# Antibody Fv against a Geodermatophilus zinc-finger protein: design review

The target is a zinc-finger protein from Geodermatophilus, and the sequence here may be only one domain of it. Proteins of this class typically hold a zinc ion with cysteine and histidine side chains.

Target sequence: MSAPTVAATVVAARSRAHGPTTALWHAVSLHRPTAEVDGACELTLCGSLARIDVDQPWPTPARDVCPACVVLTR

The binder is an antibody Fv, with a heavy chain (HC) and a light chain (LC). Residues are numbered sequentially along each chain as shown, not by an antibody scheme.

Starting design: VH: QVQLKESGPGLVAPSQSLSITCTVSGFSLSDYVMHWVRQPPGKGLEWLGVILMYDRKHYNSALMSRLSINRDNSKSQVFLKLNSLQTDDTAIYYCARQGLGETIYFDYWGQGTLVTVSA VL: DIQMTQSPASLSASVGETVTITCRASENIRNLLAWYQHKQGKSPQLLVYNADTLYEGVPSRFSGSGSGTQFSLKINSLQPEDFGSYYCQHSYSLPLTFGGGTKLEIK

Predicted starting complex, target first:
Amino acid sequence: MSAPTVAATVVAARSRAHGPTTALWHAVSLHRPTAEVDGACELTLCGSLARIDVDQPWPTPARDVCPACVVLTR
Amino acid sequence: QVQLKESGPGLVAPSQSLSITCTVSGFSLSDYVMHWVRQPPGKGLEWLGVILMYDRKHYNSALMSRLSINRDNSKSQVFLKLNSLQTDDTAIYYCARQGLGETIYFDYWGQGTLVTVSA
Amino acid sequence: DIQMTQSPASLSASVGETVTITCRASENIRNLLAWYQHKQGKSPQLLVYNADTLYEGVPSRFSGSGSGTQFSLKINSLQPEDFGSYYCQHSYSLPLTFGGGTKLEIK
């Protein structure tokens, strides 16, 4: 019997463009209150670094979204 | 230089459990998503599951009831456990590192470890 | 689950020839496809990701193409070290699945 995990809050974070790589929206799993982490740079579910934006919903309606983060949050 | 190395039991009897350890070096395990993949002899590759940062996990539904994946970042180790073994679990087992970025691909794989399930 | 159908299952070719291996997805996977080379007794090696992006260090005689449901890996001017098995893998959804493989043998 698995204990139910307290649902981790998943929030959106924006990566920075680097070279040919464009900025994307990513998912970050949080274990702290969102008010403490807004604007912080965190590891995303795909392993990238991105800046948390608590005002952007996840799943995001934006077009420029990380496919790996979408897959890993379904 | 990134290295992954699997260590497993070799020969295991049916109905027992399989435990495999993937030991990594050349990168911090806490920064990466890790996967397990196997290949039965003479067959193709089969994805088994993934462990994310903060130990979020996804398993192939075909094996979900028998499979667990864990990690210990301080030891640079990822663990695979497969219960209730049958002979068709005979395979080479690989750990694989997900490349950083927007898509899921495996930039480094271990050498693999053969596990034979036989009476 | 998304099924990946590779063709041909086996292929015989000579050094210096150009070969093309195809992979068909059972549904639209955009460009979320990788190609691997797998030689017997060794670990798989990444060749191409995002359908057409060559992984660092992979010889330029390899190229990937396609999107949606149809994908190809082309190997120009085959070398002796290119013989082995090739697999495609999608990353559109979980579970990740691989094509059945193409065994490339020397003629």
């Amino acid at each position: 019997m698995s204990a139910p995990t307290v649902a981790a809050t998943v929030v959106a974070a924006r990566s920075r463009a680097h070279g040919p790589t464009t900025a994307l929206w990513h998912a970050v799993s949080l274990h702290r209150p969102t008010a403490e982490v807004d604007g912080a740079c965190e590891l995303t579910l795909c392993g990238s670094l991105a800046r948390i934006d608590v005002d952007q919903p996840w799943p995001t309606p934006a077009r420029d979204v990380c496919p790996a983060c979408v897959v890993l949050t379904r | 230089q990134v290295q992954l190395k699997e260590s497993g039991p070799g020969l295991v009897a049916p109905s027992q459990s399989l435990s495999i350890t993937c030991t990594v070096s050349g990168f911090s395990l806490s920064d990466y998503v890790m996967h397990w993949v196997r290949q039965p002899p003479g067959k193709g590759l089969e994805w088994l599951g993934v462990i994310l940062m903060y130990d979020r996990k996804h398993y192939n539904s075909a094996l979900m009831s028998r499979l667990s994946i864990n990690r210990d970042n301080s030891k640079s180790q990822v663990f695979l456990k497969l219960n209730s073994l049958q002979t068709d679990d005979t395979a080479i087992y690989y750990c694989a590192r997900q490349g950083l970025g927007e898509t899921i691909y495996f930039d480094y794989w271990g050498q693999g470890t053969l596990v034979t399930v036989s009476a | 689950d998304i099924q990946m159908t590779q063709s041909p299952a086996s292929l015989s070719a000579s050094v210096g020839e150009t070969v093309t291996i195809t992979c068909r997805a059972s549904e639209n996977i955009r460009n979320l496809l990788a190609w691997y080379q797998h030689k017997q007794g060794k670990s798989p090696q990444l060749l191409v990701y995002n359908a057409d992006t060559l992984y660092e260090g992979v010889p330029s005689r390899f190229s990937g193409s396609g999107s949606g449901t149809q994908f190809s890996l082309k190997i120009n001017s085959l070398q002796p070290e290119d013989f082995g098995s090739y697999y495609c893998q999608h990353s559109y959804s979980l579970p990740l699945t691989f094509g059945g493989g193409t065994k490339l043998e020397i003629k």

The site is mostly nonpolar. One side is a helix near the target's C-terminus, with P67, A68, V71 and L72; the other is formed by strands and loops that include S29, H31, L43, L45, C46 and G47. In the starting design, HC CDR-H3 reaches the helix through I104 and E102, while CDR-H2 spans both sides. The LC adds L32 against target P67 and L94 against target V71.

Nothing here has been tested at the bench: the structures are computed, and so is every effect on binding. Each candidate below is compared with the parent sequence, meaning the best design up to that point.

## 1. E102Q (HC)

E102 sits in CDR-H3, where it contacts target L24 and P67 and shares a backbone-to-backbone hydrogen bond with target A68. The mutation E102Q keeps the side chain's size but removes its negative charge. The candidate is expected to be a weaker binder, so the parent sequence stays. The model gives no dependable placement for Q102; the lost charge is a possible reason.

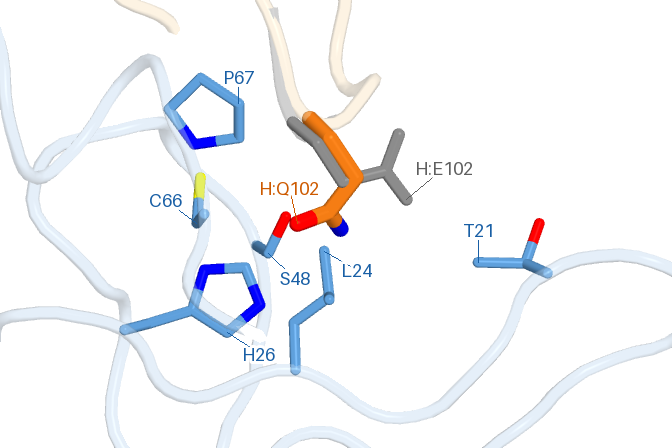
Close-up of HC E102Q laid onto the parent pose, with the old side chain in gray, the new one in orange and target residues, including L24, C66 and P67, in blue. These views use one predicted model apiece and draw its polar contacts as dashes; the text counts only contacts that most of the models share.

## 2. S91T and L94F (LC)

Both positions are in CDR-L3. L94 rests against target V71, and S91 only grazes the same residue. S91T adds a methyl group, and L94F swaps a branched aliphatic side chain for an aromatic ring. Together they underperform in silico, and the parent sequence is kept. Neither new residue is placed reliably. The added bulk may fit poorly near V71, but the pair cannot be separated.

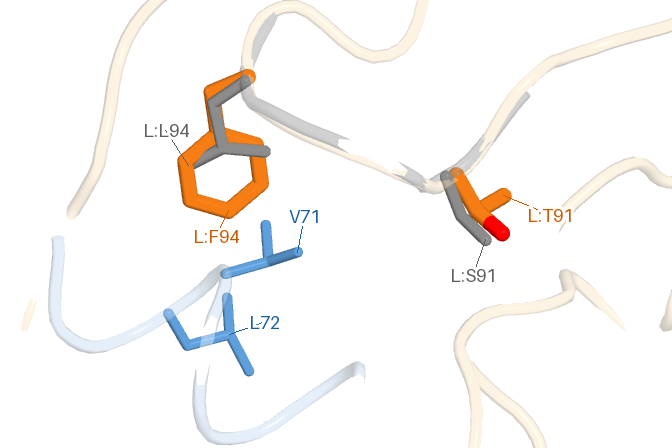
Close-up of LC S91T and L94F laid onto the parent pose, with target V71 and L72.

## 3. E102K (HC) and L94M (LC)

E102 is again the residue beside target L24 and P67, and LC L94 the one against target V71. E102K reverses a charge, while L94M trades leucine for a more flexible nonpolar side chain. This candidate comes out behind in the prediction and is not carried forward. With no trustworthy pose for either residue, the contacts cannot explain the result; the charge reversal is one plausible contributor.

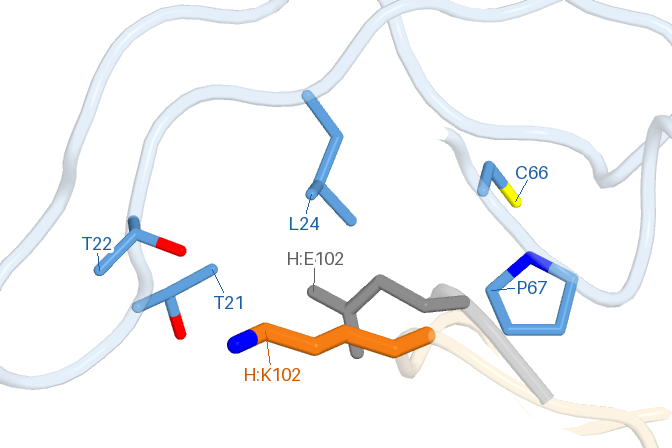
Close-up of HC E102K laid onto the parent pose, with target L24, C66 and P67 among the residues drawn.

## 4. G99N and I104H (HC)

These CDR-H3 positions differ in role. G99 has marginal contact with target C46, whereas I104 lies against A68, V71 and L72 on the target helix. G99N introduces a polar side chain where there was none, and I104H replaces a greasy one with a polar ring. The pair is predicted to weaken binding, leaving the parent sequence in place. Neither residue has a firm modelled position. Histidine is probably a poor match for this nonpolar patch, though G99N may share the blame.

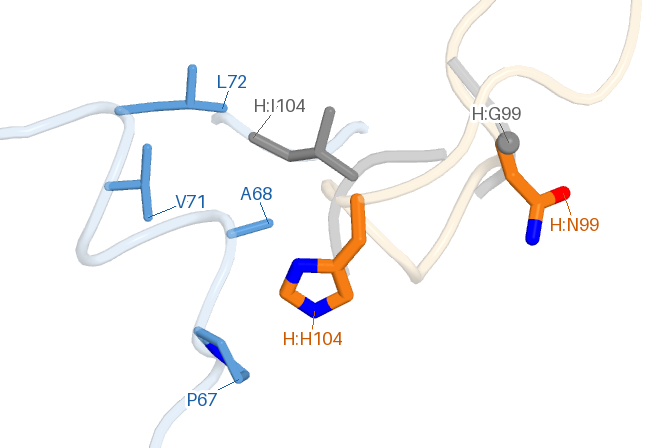
Close-up of HC G99N and I104H laid onto the parent pose, with target P67, A68, V71 and L72.

## 5. R56Y (HC) and R30K (LC)

R56, in CDR-H2, hydrogen-bonds through its side chain to the backbone of target L72. R30, in CDR-L1, has only slight contact with target P67. R56Y exchanges a long, charged side chain for an aromatic one; R30K keeps the positive charge. The candidate is expected to be a weaker binder, and the parent sequence stands. The model is unsure where both new residues sit. Losing the arginine at 56 may matter, but the test does not isolate it.

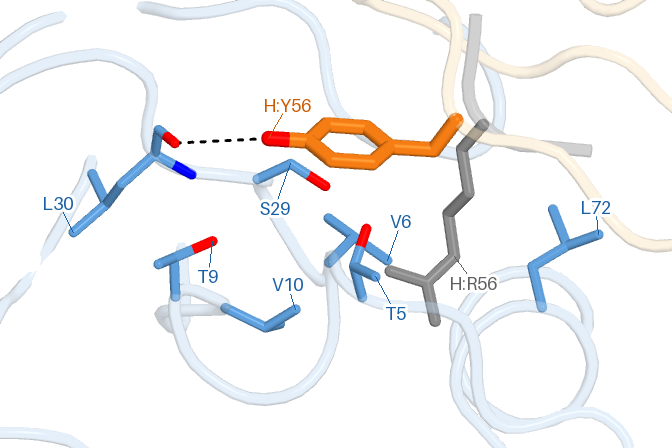
Close-up of HC R56Y, with target S29 and L72 among the residues drawn.

## 6. L100F (HC)

L100 is a CDR-H3 residue lying against target G47. L100F keeps the position nonpolar while adding an aromatic ring. In the prediction the candidate is roughly level with the parent sequence, which is retained. F100 still meets G47, and HC L52 picks up a contact with target L45. One nonpolar side chain standing in for another probably explains the small effect.

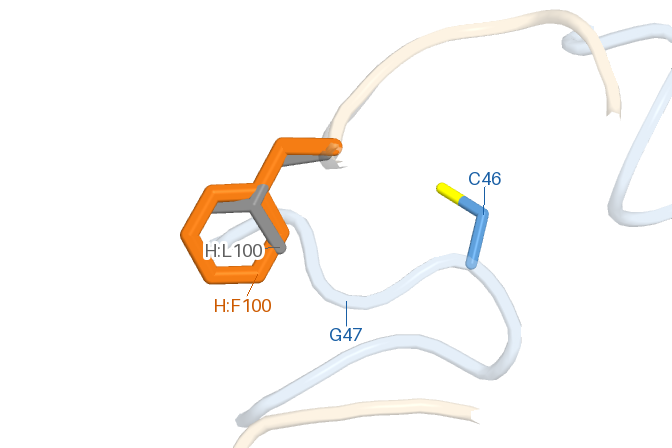
Close-up of HC L100F, with target C46 and G47.

## 7. D31E (HC)

D31, in CDR-H1, lies at the edge of the interface, with faint contact to target L43 and G47. D31E lengthens the side chain and preserves its negative charge. Predicted binding is about unchanged, and the mutation is not adopted. E31 does settle against L43, and HC L52 again gains target L45. An acidic side chain may gain little from a nonpolar neighbor such as L43.

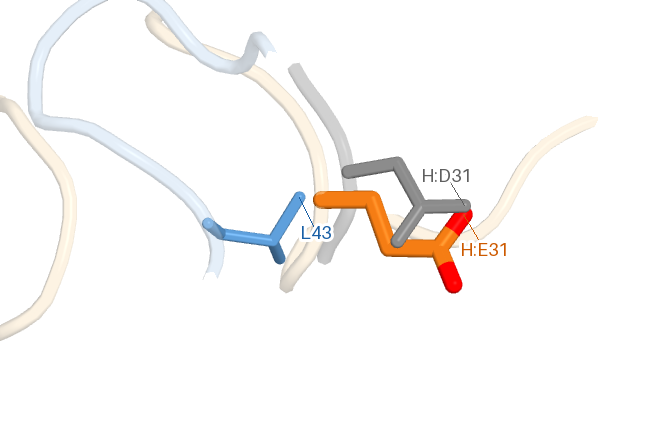
Close-up of HC D31E, with target L43.

## 8. D31Y and E102D (HC)

The same CDR-H1 residue, D31, becomes a tyrosine, while E102 in CDR-H3 is shortened to aspartate. Before the change, D31 has little hold on target L43 and G47; E102 touches L24 and P67 and pairs with A68 through the backbone. The candidate outperforms the parent sequence in silico and becomes the new parent.

Y31 now lies against target L43. D102 keeps L24 and the A68 backbone bond, exchanging P67 for C66. HC M53 gains T44 and G47, and the Y54 side chain gains a hydrogen bond to the L43 backbone, while L100 loses G47. An aromatic ring suits L43 better than a charge does, which may help, but the two mutations were not tested apart.

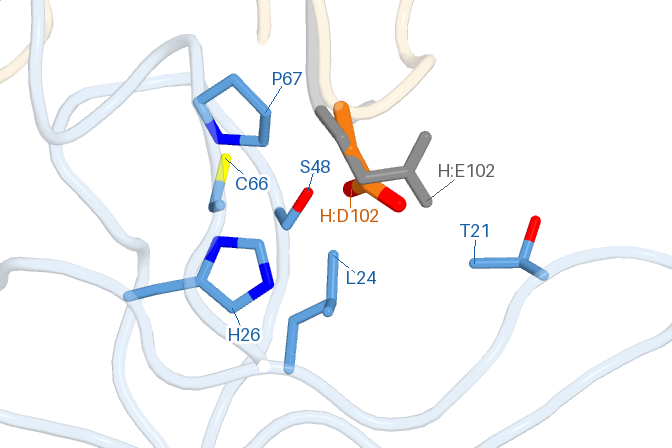
Close-up of HC E102D, with target L24, C66 and P67 among the residues drawn.

## 9. Y54I and R56T (HC)

In the current parent sequence, CDR-H2 residue Y54 touches target S29 and its side chain hydrogen-bonds to the L43 backbone. R56 lies along target L45. Y54I removes the aromatic ring and hydroxyl; R56T removes length and charge. The pair comes out behind in the prediction, so neither is kept. I54 retains S29 and adds L45, but the hydrogen bond is gone and T56 finds no stable partner on the target. HC V33 also loses C46. Lost polar bonding and reach are the likely reasons, taken jointly.

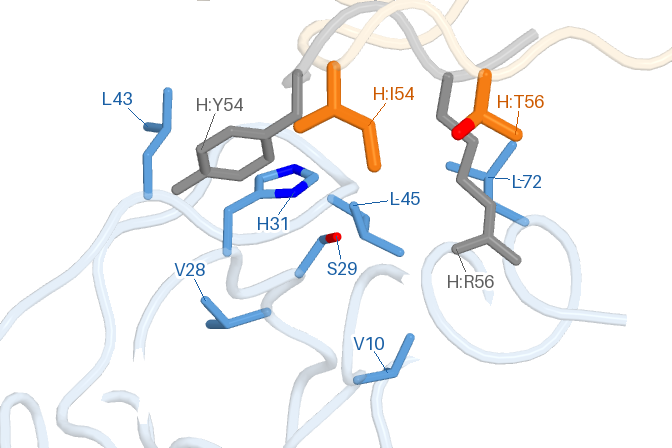
Close-up of HC Y54I and R56T, with target S29, L43 and L45 among the residues drawn.

## 10. Q98K (HC)

Q98, near the start of CDR-H3, makes only light contact with target C46, A68 and L72. Q98K replaces a neutral polar side chain with a positively charged one. The candidate is predicted to weaken binding and is set aside. Yet K98 gains contact with C46 and a hydrogen bond to that residue's backbone. The contacts therefore do not explain the result.

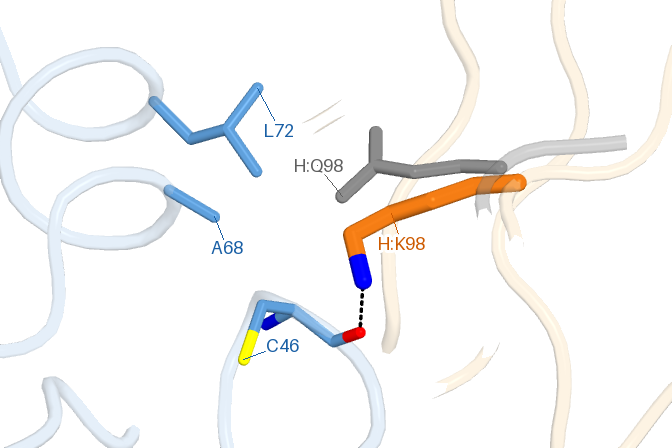
Close-up of HC Q98K, with target C46, A68 and L72.

## 11. Y54T (HC) and S91L (LC)

HC Y54 still contacts target S29 and bonds to the L43 backbone; LC S91 still skims V71. Y54T cuts the aromatic side chain down to a small polar one, and S91L puts a larger nonpolar group in CDR-L3. The combination is expected to be a much weaker binder, and the parent sequence remains. No reliable pose emerges for either residue. Loss of the tyrosine's ring could contribute, but S91L cannot be excluded.

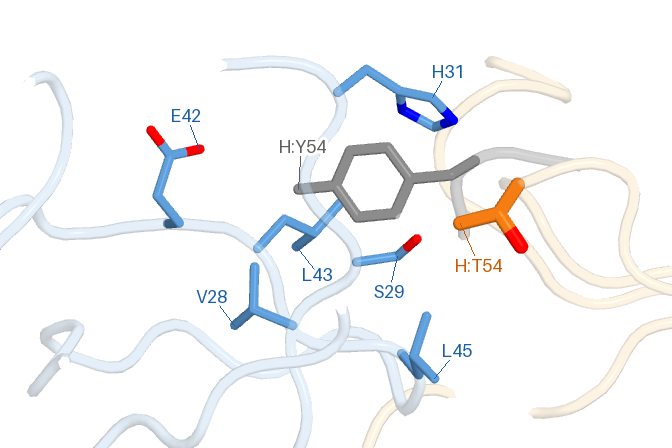
Close-up of HC Y54T, with target S29, H31 and L43 among the residues drawn.

## 12. H58R (HC)

H58, in CDR-H2, uses its side chain to hydrogen-bond to the backbone of target L72. H58R substitutes a longer, positively charged side chain. It is predicted to strengthen binding, and the mutation is carried forward. R58 reaches the backbone of both L72 and R74, and HC V50 gains contact with L72. Arginine's greater length and hydrogen-bonding capacity are a likely reason, and here the mutation stands alone.

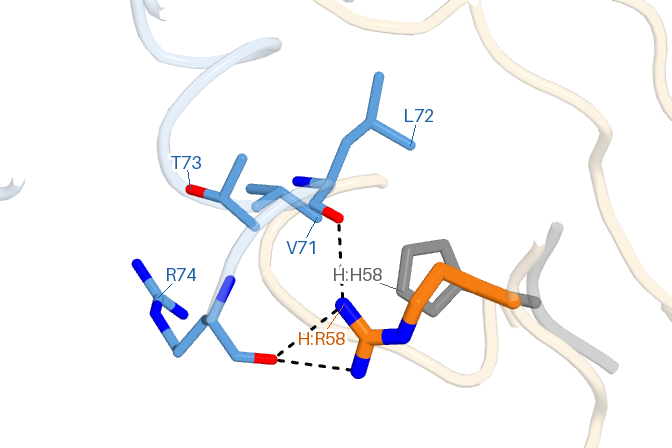
Close-up of HC H58R, with target V71, L72, T73 and R74.

## 13. M53A (HC)

M53, in CDR-H2, touches target T44, L45 and G47 and shares a backbone-to-backbone hydrogen bond with L45. M53A leaves only a small methyl side chain. The candidate underperforms the parent sequence in silico and is dropped. A53 contacts L43 and L45 but no longer T44 or G47, and HC Y54 loses its bond to the L43 backbone. Alanine probably offers too little nonpolar surface here.

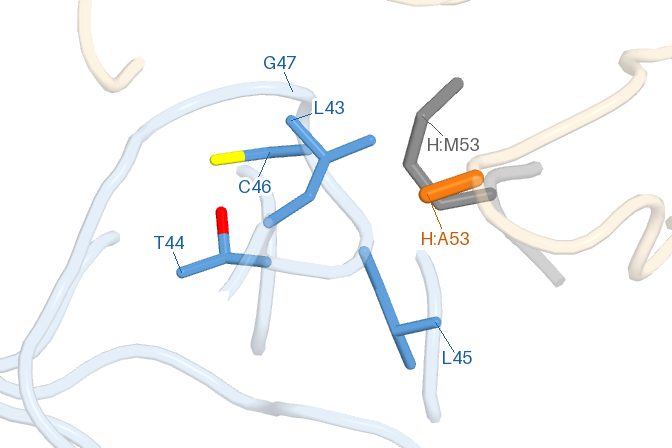
Close-up of HC M53A, with target L43, T44, L45, C46 and G47.

## 14. T103V (HC)

T103 lies in CDR-H3 against target P67. T103V is nearly the same size but exchanges a hydroxyl for a methyl group. The candidate comes out behind in the prediction, and threonine is retained. V103 makes the same contact with P67, so the listed contacts offer no explanation. The missing hydroxyl may matter in a way they do not show.

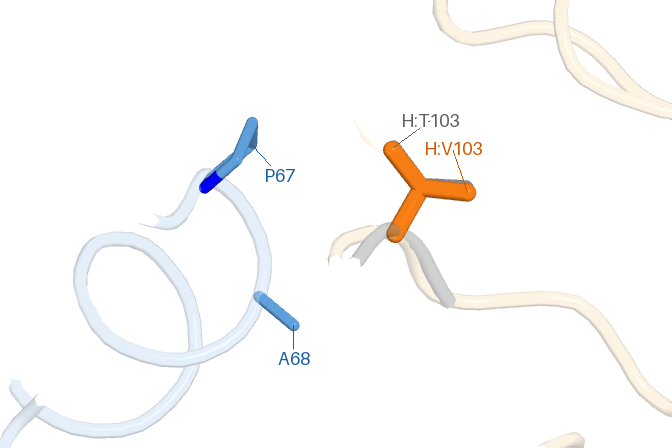
Close-up of HC T103V, with target P67 and A68.

## 15. M53P and I104L (HC)

M53 has the strand-side contacts described above, and I104 covers A68, V71 and L72 on the target helix. M53P brings in a rigid, compact residue; I104L rearranges the branching of a nonpolar one. Together they are predicted to weaken binding, and the parent sequence is unchanged.

P53 touches target L43 and L45, while L104 retains only L72. Y54 and R56 gain hydrogen bonds to E42 and T9, but V50 loses L72 and R56 loses L45. The reduced helix contact at 104 is a plausible cause, though M53P is not cleared by this test.

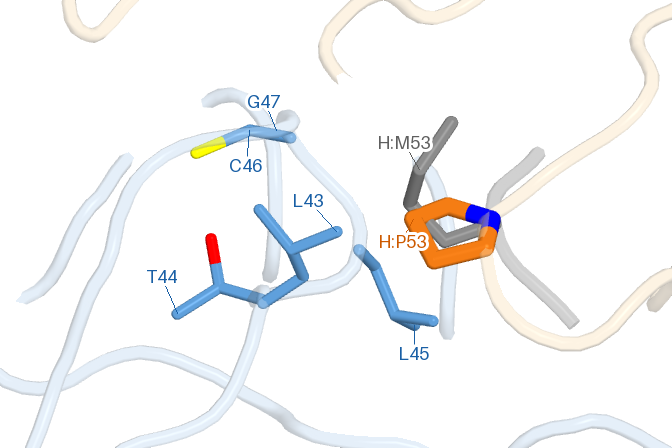
Close-up of HC M53P, with target L43, T44, L45, C46 and G47.

## 16. S93D (LC)

S93, in CDR-L3, sits at the margin of target V71 and R74. S93D introduces a negative charge close to the arginine. Predicted binding is essentially level with the parent sequence, which is kept. D93 does form a salt bridge with R74. Its benefit may be offset by the cost of taking both charges out of water.

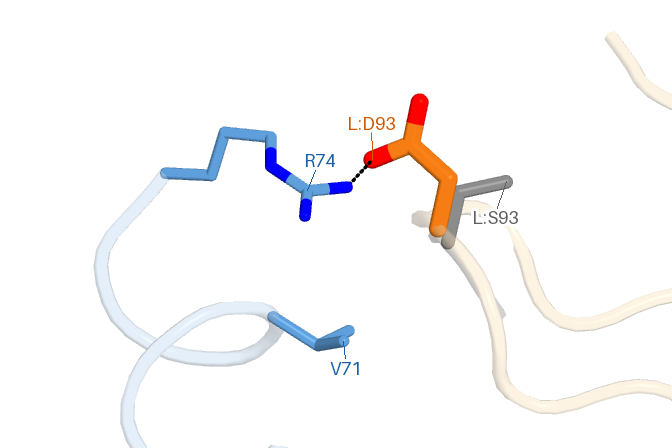
Close-up of LC S93D, with target V71 and R74.

## 17. V50A and Q98F (HC)

V50, in CDR-H2, lies against target L72, and Q98 has its light contacts with C46, A68 and L72. V50A trims a nonpolar side chain, whereas Q98F installs a large aromatic one. The pair is expected to be a far weaker binder and is rejected. The model cannot place either residue with assurance. Crowding by F98 and lost surface at 50 are both possible, and the test does not distinguish them.

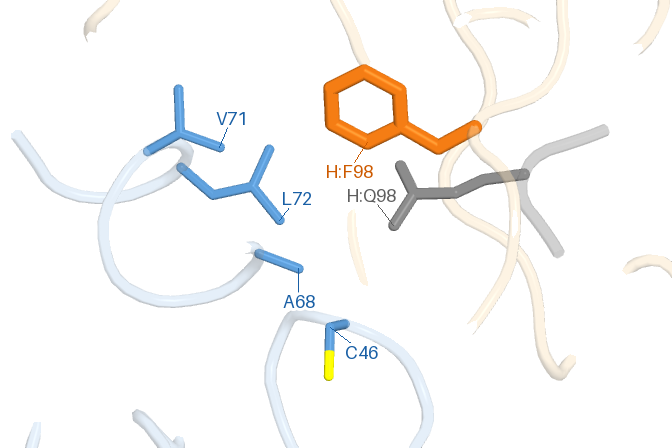
Close-up of HC Q98F, with target C46, A68, V71 and L72.

## 18. L52M and M53P (HC)

These neighbors are in CDR-H2. L52 contacts target L72; M53 touches T44, L45 and G47 and has the backbone bond to L45. L52M gives a longer, more flexible nonpolar side chain, and M53P returns with a different partner. The candidate outperforms the parent sequence in silico, and both mutations are adopted.

M52 now touches both L45 and L72, and P53 contacts L43 and L45. Y54 swaps its L43 backbone bond for a hydrogen bond to E42, while R56 gains S29. Methionine's reach across two leucines may help, but the pair's effect cannot be divided.

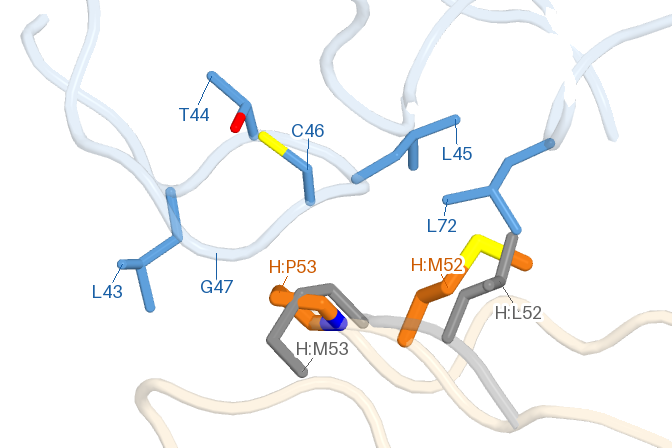
Close-up of HC L52M and M53P, with target L43, T44, L45, C46, G47 and L72.

## The best design

The best design is the last candidate. It carries D31Y, L52M, M53P, H58R and E102D in the HC, with the LC unchanged, and is predicted to be a far stronger binder than the starting design.

Final design: VH: QVQLKESGPGLVAPSQSLSITCTVSGFSLSYYVMHWVRQPPGKGLEWLGVIMPYDRKRYNSALMSRLSINRDNSKSQVFLKLNSLQTDDTAIYYCARQGLGDTIYFDYWGQGTLVTVSA VL: DIQMTQSPASLSASVGETVTITCRASENIRNLLAWYQHKQGKSPQLLVYNADTLYEGVPSRFSGSGSGTQFSLKINSLQPEDFGSYYCQHSYSLPLTFGGGTKLEIK

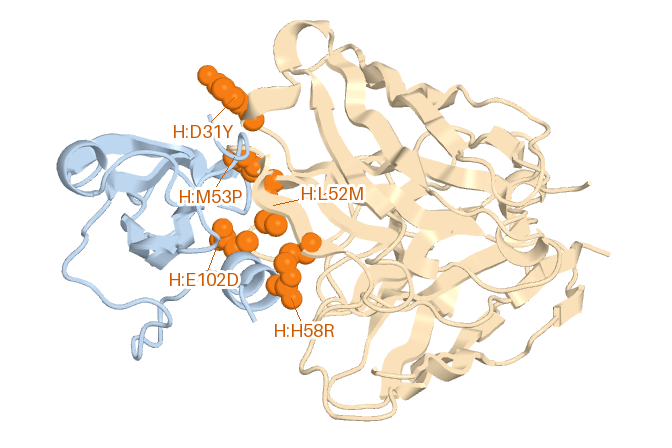
The whole final complex, with the target in pale blue, the binder in pale orange and the side chains that differ from the start as orange spheres.

## What this target wants from a binder

The predictions favor an HC-led interface that grips both the C-terminal helix and the neighboring strands. On the helix side, position 104 should stay isoleucine: histidine and leucine both came with weaker predictions, although each had a partner mutation. Position 102 favors an acid. Glutamine alone was worse, lysine was worse in a pair, and aspartate appears in a stronger pair.

In CDR-H2, arginine at 58 has the clearest support, because it was tested alone and reaches the backbone of target L72 and R74. Keep Y54 and R56 as well; every replacement tried was unfavorable, though always in combination. Methionine at 52 and proline at 53 are favored together. Proline also appeared in a weaker pair, and alanine at 53 was unfavorable alone. Valine at 50 is best left intact, with the caution that its only test included Q98F.

At position 31, tyrosine is a reasonable choice against target L43, but its benefit was never separated from E102D. Glutamate there changed little, as did phenylalanine at 100. Threonine at 103 should stay, even though the contacts do not say why.

On the LC, leucine at 94 and serine at 91 are the safer choices, since their replacements appeared only in weaker combinations. An added salt bridge to target R74 is not enough by itself. Above all, avoid lysine at 98, loss of the acid at 102 and polar substitutions facing the helix at 104, and do not take a new contact alone as evidence of stronger predicted binding.